# Editing a minibinder against a Roadblock/LAMTOR2 domain protein

The target, a Roadblock/LAMTOR2 domain-containing protein from a Candidatus Bathyarchaeota archaeon: MELDGARVSKAELELAGKRCLALMLELPNACILLLSEGRLALGTLAIAMPPGPLTPSSTCVLGQRHSTLVRMLAERLATLKGKIALVSLRAEGPEAEVGARAIALFKEILEEGGRS

The starting binder, 65 residues long: SKEELKKNVEAFIKIVKKVVGDDKEVNAVIKKELKLVNKEKEEEKFAEKVRTFTIKVVRATLRLI

The site on the target is mostly helical. Leu69, Met72, Leu73, Ile103 and Phe106 form a hydrophobic patch, while Ala96, Gly99, Ala100 and Ala104 offer a surface with little side-chain bulk. Glu95, Glu97, Arg76 and Lys107 supply charges. The binder lays helix 1 along the alanine-rich stretch and helix 3 across the hydrophobic patch.

All structures and binding effects here are computed, not measured, and may be mistaken. Each variant edits the baseline, meaning the best binder so far.

## Asn8→Gln and Ile55→Leu

What do a longer amide in helix 1 and a differently branched side chain in helix 3 do? They are expected to enhance affinity, and both enter the baseline.

Gln8 keeps asparagine's contact with the target's Glu97 and also reaches Pro94. Leu55 still rests against the target's Thr68, Leu69 and Met72, though it misses Glu95 in this model. Glutamine's reach or leucine's greater ease in a helix could account for the gain.

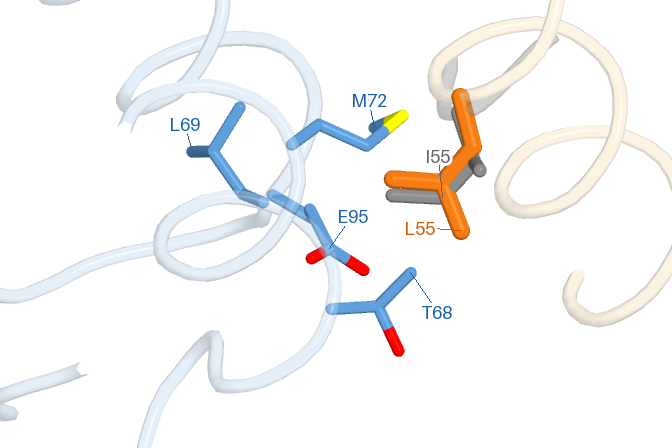
Ile55→Leu beside target Thr68, Leu69, Met72 and Glu95, with the old side chain gray, the new one orange and target residues blue. Each close-up shows one of several predicted models, with close polar atoms joined by dashes; some don't hold up in repeat predictions, and the text doesn't count them.

## Val58→Leu and Leu62→Val

What if two hydrophobic residues in helix 3 trade places? The modelled interaction gets weaker, so the baseline stays.

Val58 touches the target's Leu69, Met72 and Ile103, whereas leucine meets only Gly99 and Ile103. The shorter Val62 no longer reaches the target's Phe106. The composition is unchanged, which suggests that the patch is sensitive to where the bulk sits.

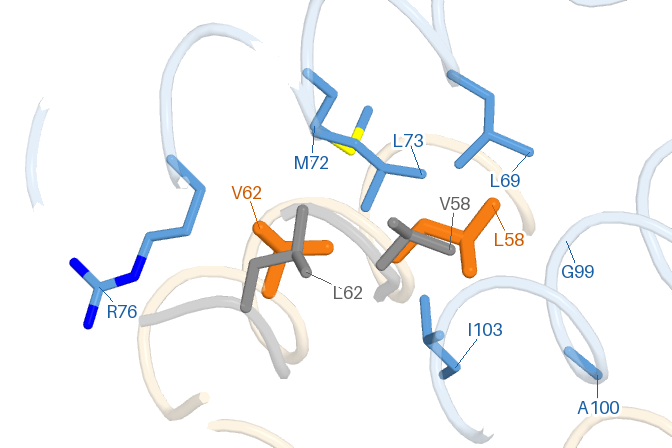
Val58→Leu and Leu62→Val among target residues including Leu69, Met72, Leu73, Arg76 and Ile103.

## Phe12→Trp and Val58→Pro

How does the binder respond to a larger ring in helix 1 and proline in helix 3? Predicted affinity falls sharply, and neither edit is kept.

In the baseline, Phe12 covers the target's Ala96 and Ala100, and Val58 sits on the hydrophobic patch. The variant cannot be placed reliably, so its contacts are unknown. Proline lacks the backbone hydrogen that a helix needs, making it a plausible cause, though tryptophan may contribute.

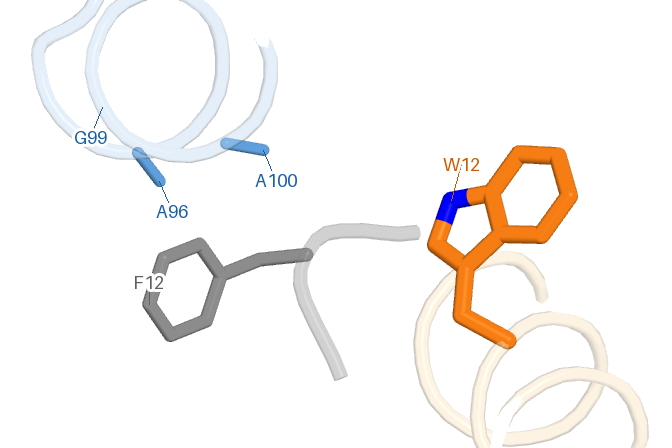
Phe12→Trp, laid onto the baseline's pose, near target Ala96, Gly99 and Ala100.

## Gln8→Ser and Ile15→Phe

What follows when one helix 1 residue shrinks and another grows? The pair is expected to reduce affinity greatly and is dropped.

Ser8 forms a hydrogen bond to the target's Glu97 in place of glutamine's packing against Pro94 and Glu97. Phe15 spreads from the target's Ala100 onto Ile103 and Ala104, while the binder's Val19 loses its packing against Ala104 and Lys107. The ring may gain ground at its neighbour's expense.

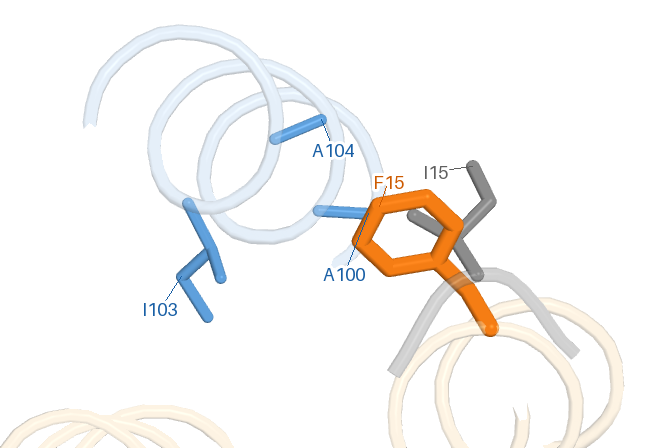
Ile15→Phe beside target Ala100, Ile103 and Ala104.

## Val19→Ala and Leu62→Lys

What comes of trimming a side chain in helix 1 and adding a charge to helix 3? The modelled interaction gets much weaker, leaving the baseline as it is.

Val19 ordinarily meets the target's Ala104 and Lys107, and Leu62 nestles among Met72, Leu73, Arg76 and Phe106. No dependable arrangement emerges for the variant. Burying lysine's charge in such oily surroundings is probably costly, and alanine offers less surface than valine.

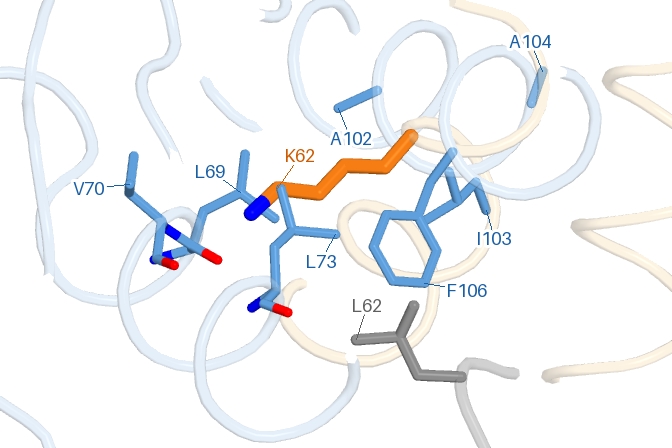
Leu62→Lys, superimposed on the baseline's pose, with target residues including Leu69, Leu73, Ile103 and Phe106.

## Val16→Ala and Leu55→Ile

What happens with a smaller residue in helix 1 and isoleucine back in helix 3? A large loss of affinity is predicted, and the edits are set aside.

Ile55 keeps the target's Thr68 and Met72 but loses Leu69, consistent with a preference for leucine here. Binder position 16 only grazes the target's Ile103 with either side chain, so any cost of alanine may lie within the binder's own fold.

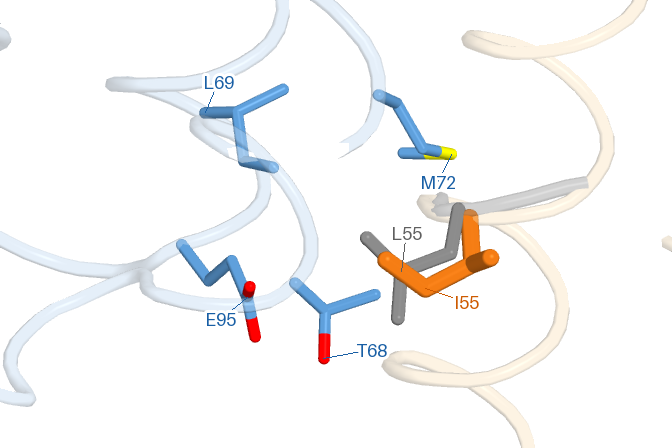
Leu55→Ile against target Thr68, Leu69, Met72 and Glu95.

## Phe46→Lys and Arg51→Tyr

How does helix 3 fare when a ring becomes a charge and a charge becomes a ring? The modelled interaction gets stronger, and both edits join the baseline.

Arg51 makes a hydrogen bond to the target's Thr68 and a salt bridge with Glu95; tyrosine simply leans against Glu95. Exposed salt bridges often contribute little because water competes for both partners. Binder position 46 has no consistent target contact before or after, and the contacts do not readily explain the gain.

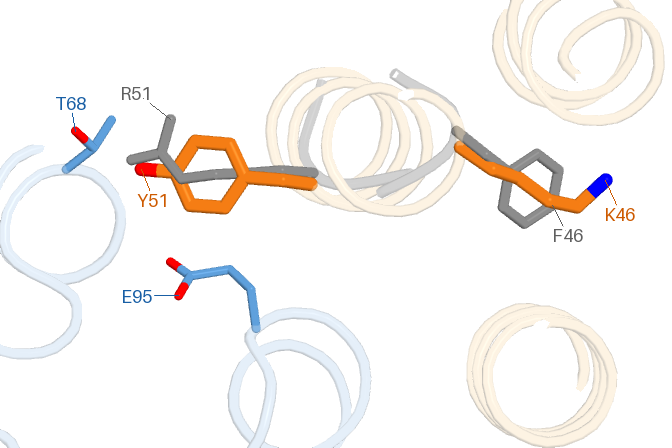
Phe46→Lys and Arg51→Tyr with target Thr68 and Glu95.

## Arg59→Leu and Ile65→Tyr

What is the effect of removing a helix 3 charge and ending the chain with tyrosine? This is expected to reduce affinity substantially, so the baseline holds.

Leu59 touches the target's Met72, as arginine does. In the terminal loop, Ile65 contacts the target's Phe106 and Lys107, but tyrosine retains only Lys107. Its flat, polar-tipped ring may fit this end of the patch poorly, although the lost charge could also matter.

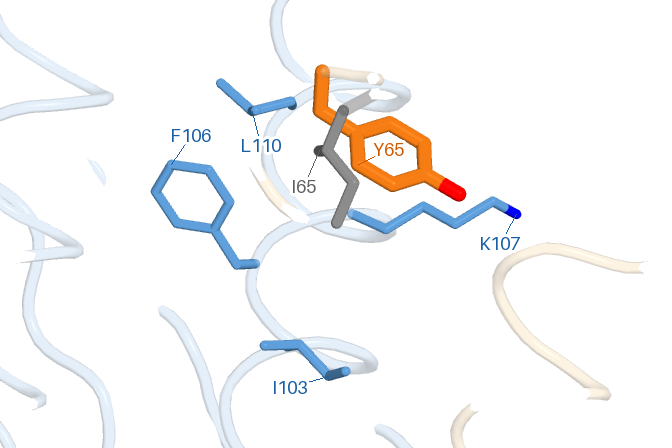
Ile65→Tyr near target Ile103, Phe106, Lys107 and Leu110.

## Gln8→Lys and Val16→Lys

What do two lysines in helix 1 bring? They make the modelled interaction far weaker and are not carried forward.

Like glutamine, Lys8 lies against the target's Pro94 and Glu97, with no salt bridge appearing. Lys16 loses valine's faint contact with the target's Ile103. These small differences do not explain the drop; a disturbance of the binder's fold at position 16 is one possibility.

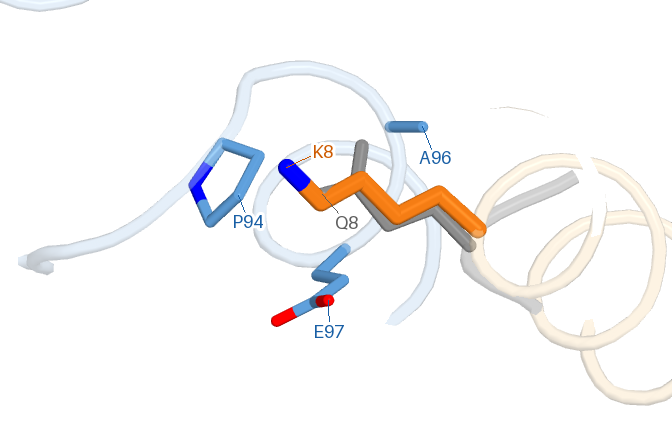
Gln8→Lys beside target Pro94, Ala96 and Glu97.

## Phe12→Trp and Arg63→Gln

How does tryptophan in helix 1 behave alongside a neutral amide in helix 3? Predicted affinity drops steeply, and the baseline is unchanged.

Trp12 preserves the contacts with the target's Ala96 and Ala100 and adds a hydrogen bond to the Ala96 backbone. Gln63 loses the backbone hydrogen bond to the target's Arg76, and the binder's Leu55 slips off Glu95. Both Trp12 variants fare badly, hinting that the ring is too large, but neither isolates it.

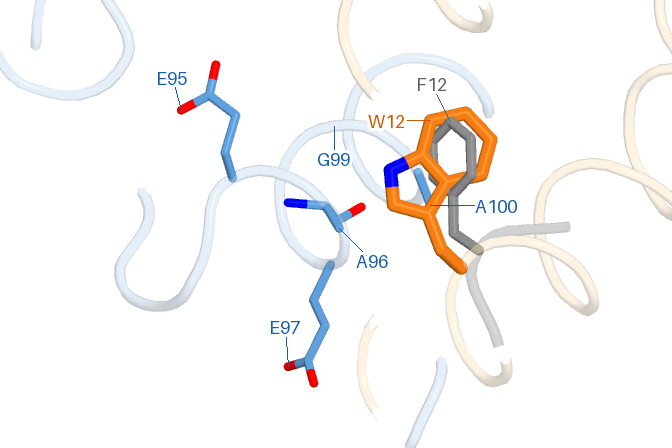
Phe12→Trp over target Glu95, Ala96, Glu97, Gly99 and Ala100.

## Ile15→Trp and Val16→Phe

What if two neighbours in helix 1 turn aromatic? The modelled interaction weakens greatly, and both edits are discarded.

Trp15 leaves the target's Ala100 for the target's own Leu15 and Ala16, outside the original site. Phe16 gives up the light touch on the target's Ile103, and the binder's Val19 stops packing against Lys107. The rings may be too bulky for helix 1 to lie close.

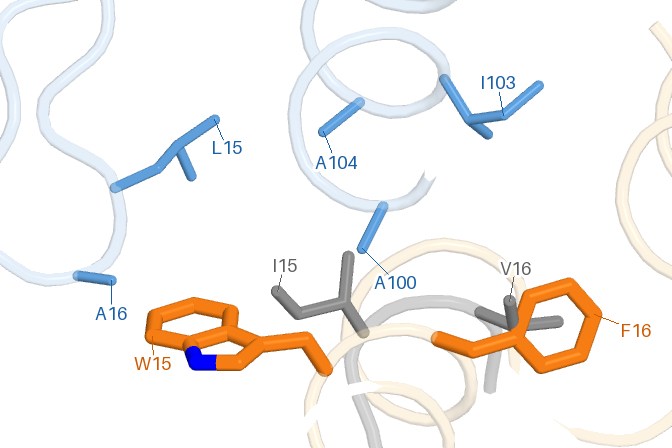
Ile15→Trp and Val16→Phe with target Leu15, Ala16, Ala100, Ile103 and Ala104.

## Ile15→Phe and Arg63→Glu

Where does a helix 1 ring combined with a helix 3 charge reversal lead? It is expected to reduce affinity markedly, and the baseline stands.

Phe15 keeps the target's Ala100 and adds its Leu15 and Ala104. Glu63 retains the backbone hydrogen bond to the target's Arg76 and gains a salt bridge with it. However, the binder's Gln8 and Val19 lose their packing against Glu97 and Lys107, respectively, suggesting that helix 1 sits less well despite the new contacts.

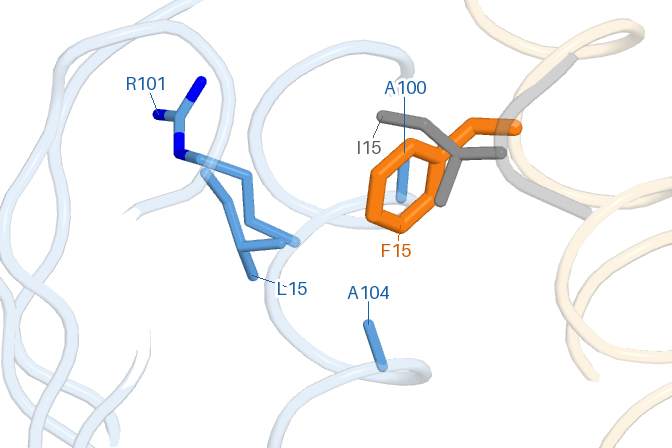
Ile15→Phe near target Leu15, Ala100, Arg101 and Ala104.

## Phe12→Leu and Val19→Ile

Does redistributing hydrophobic bulk along helix 1 matter? Predicted affinity is about the same, and the baseline is retained.

Leu12 holds the target's Ala100 but releases Ala96. Ile19 exchanges the target's Ala104 for Ile103 and still touches Lys107, without the backbone hydrogen bond. Elsewhere, the binder's Leu62 gains Ile103 while Leu55 loses Leu69 and Glu95, so gains and losses may cancel.

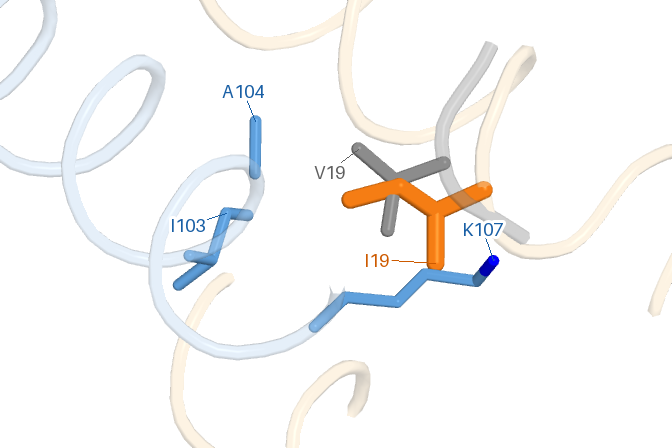
Val19→Ile beside target Ile103, Ala104 and Lys107.

## Tyr51→Arg and Thr54→Ser

What happens in helix 3 when arginine returns and threonine loses a methyl group? The modelled interaction hardly changes, and neither edit is adopted.

Arg51 packs against the target's Glu95 and restores the salt bridge, while Ser54 keeps the target's Ala96 but loses Glu95. Either the edits offset each other or both matter little, so tyrosine alone cannot be credited with the earlier gain.

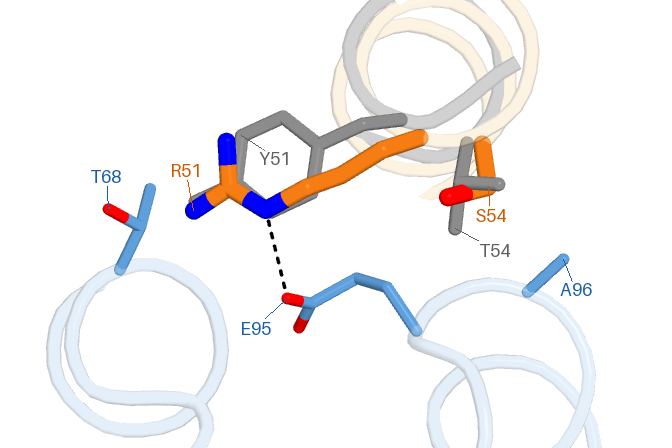
Tyr51→Arg and Thr54→Ser with target Thr68, Glu95 and Ala96.

## Phe12→Ser and Arg63→Asn

How do small polar residues in helices 1 and 3 perform? Affinity is expected to stay roughly level, and the baseline remains.

Ser12 keeps the target's Ala96 but not Ala100, and Asn63 merely brushes Arg76 without the hydrogen bond. The binder's Val19 and Leu55 also lose some packing. In exchange, its Ala11, Ile15 and Val16 reach the target's Glu97, Arg101 and Ala100, respectively. Helix 1 may compensate by settling differently once the ring is gone.

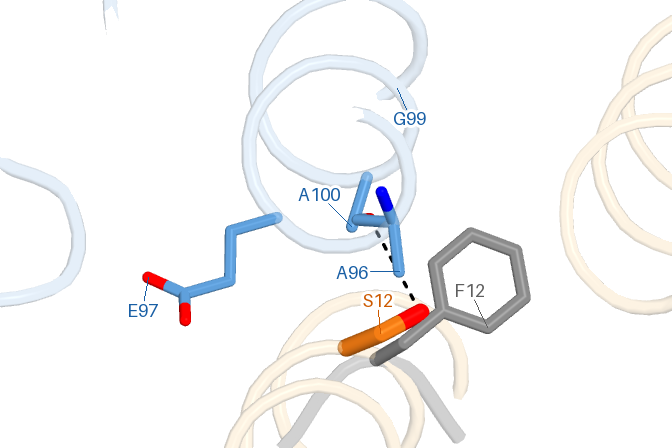
Phe12→Ser over target Ala96, Glu97, Gly99 and Ala100.

## Leu55→Phe and Arg59→Ile

What does a more hydrophobic helix 3 do? The modelled interaction becomes much weaker, and the edits are left behind.

Phe55 meets the same target residues as leucine, Thr68, Leu69, Met72 and Glu95, and Ile59 still touches Met72. Yet the binder's Val19, Thr54 and Val58 lose packing against Lys107, Glu95 and Leu69, respectively. The ring may prop the surfaces apart, or the loss of Arg59 may be responsible.

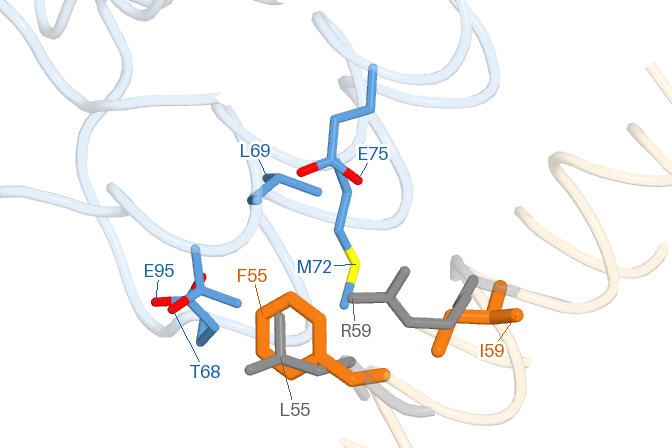
Leu55→Phe and Arg59→Ile against target Thr68, Leu69, Met72, Glu75 and Glu95.

## The resulting binder

The best design carries Asn8→Gln, Phe46→Lys, Arg51→Tyr and Ile55→Leu. It is predicted to bind far more strongly than the starting binder, and its interface is modelled with confidence.

Its sequence: SKEELKKQVEAFIKIVKKVVGDDKEVNAVIKKELKLVNKEKEEEKKAEKVYTFTLKVVRATLRLI

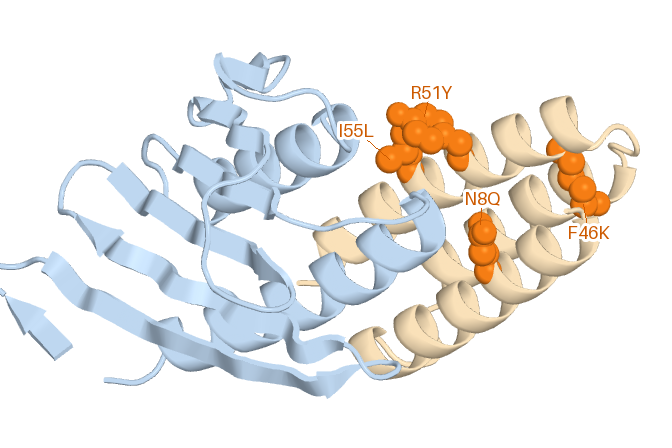
The whole complex, with the target pale blue, the binder pale orange and side chains that differ from the start as orange spheres.

## What this target wants

Because the edits come in pairs, preferences at single positions are inferences. On the target's hydrophobic patch, the predictions favor aliphatic binder residues of matched size: Leu55, Val58, Leu62 and Ile65. They also favor keeping Arg59 beside the target's Met72. Near the target's Glu95, Tyr51 with Thr54 and Arg51 with Ser54 do about equally well.

On binder helix 1, the predictions favor Gln8 facing the target's Pro94 and Glu97, followed by compact hydrophobic residues: Ile15, Val16, and valine or isoleucine at 19. Position 12 accepts phenylalanine, leucine or serine in the combinations tried.

The models argue against tryptophan at binder position 12, aromatic rings at 15, 16, 55 or 65, proline at 58, and lysine at 16 or 62. Overall, they favor side chains that let both helices lie against the target together over those that add a local contact while displacing others.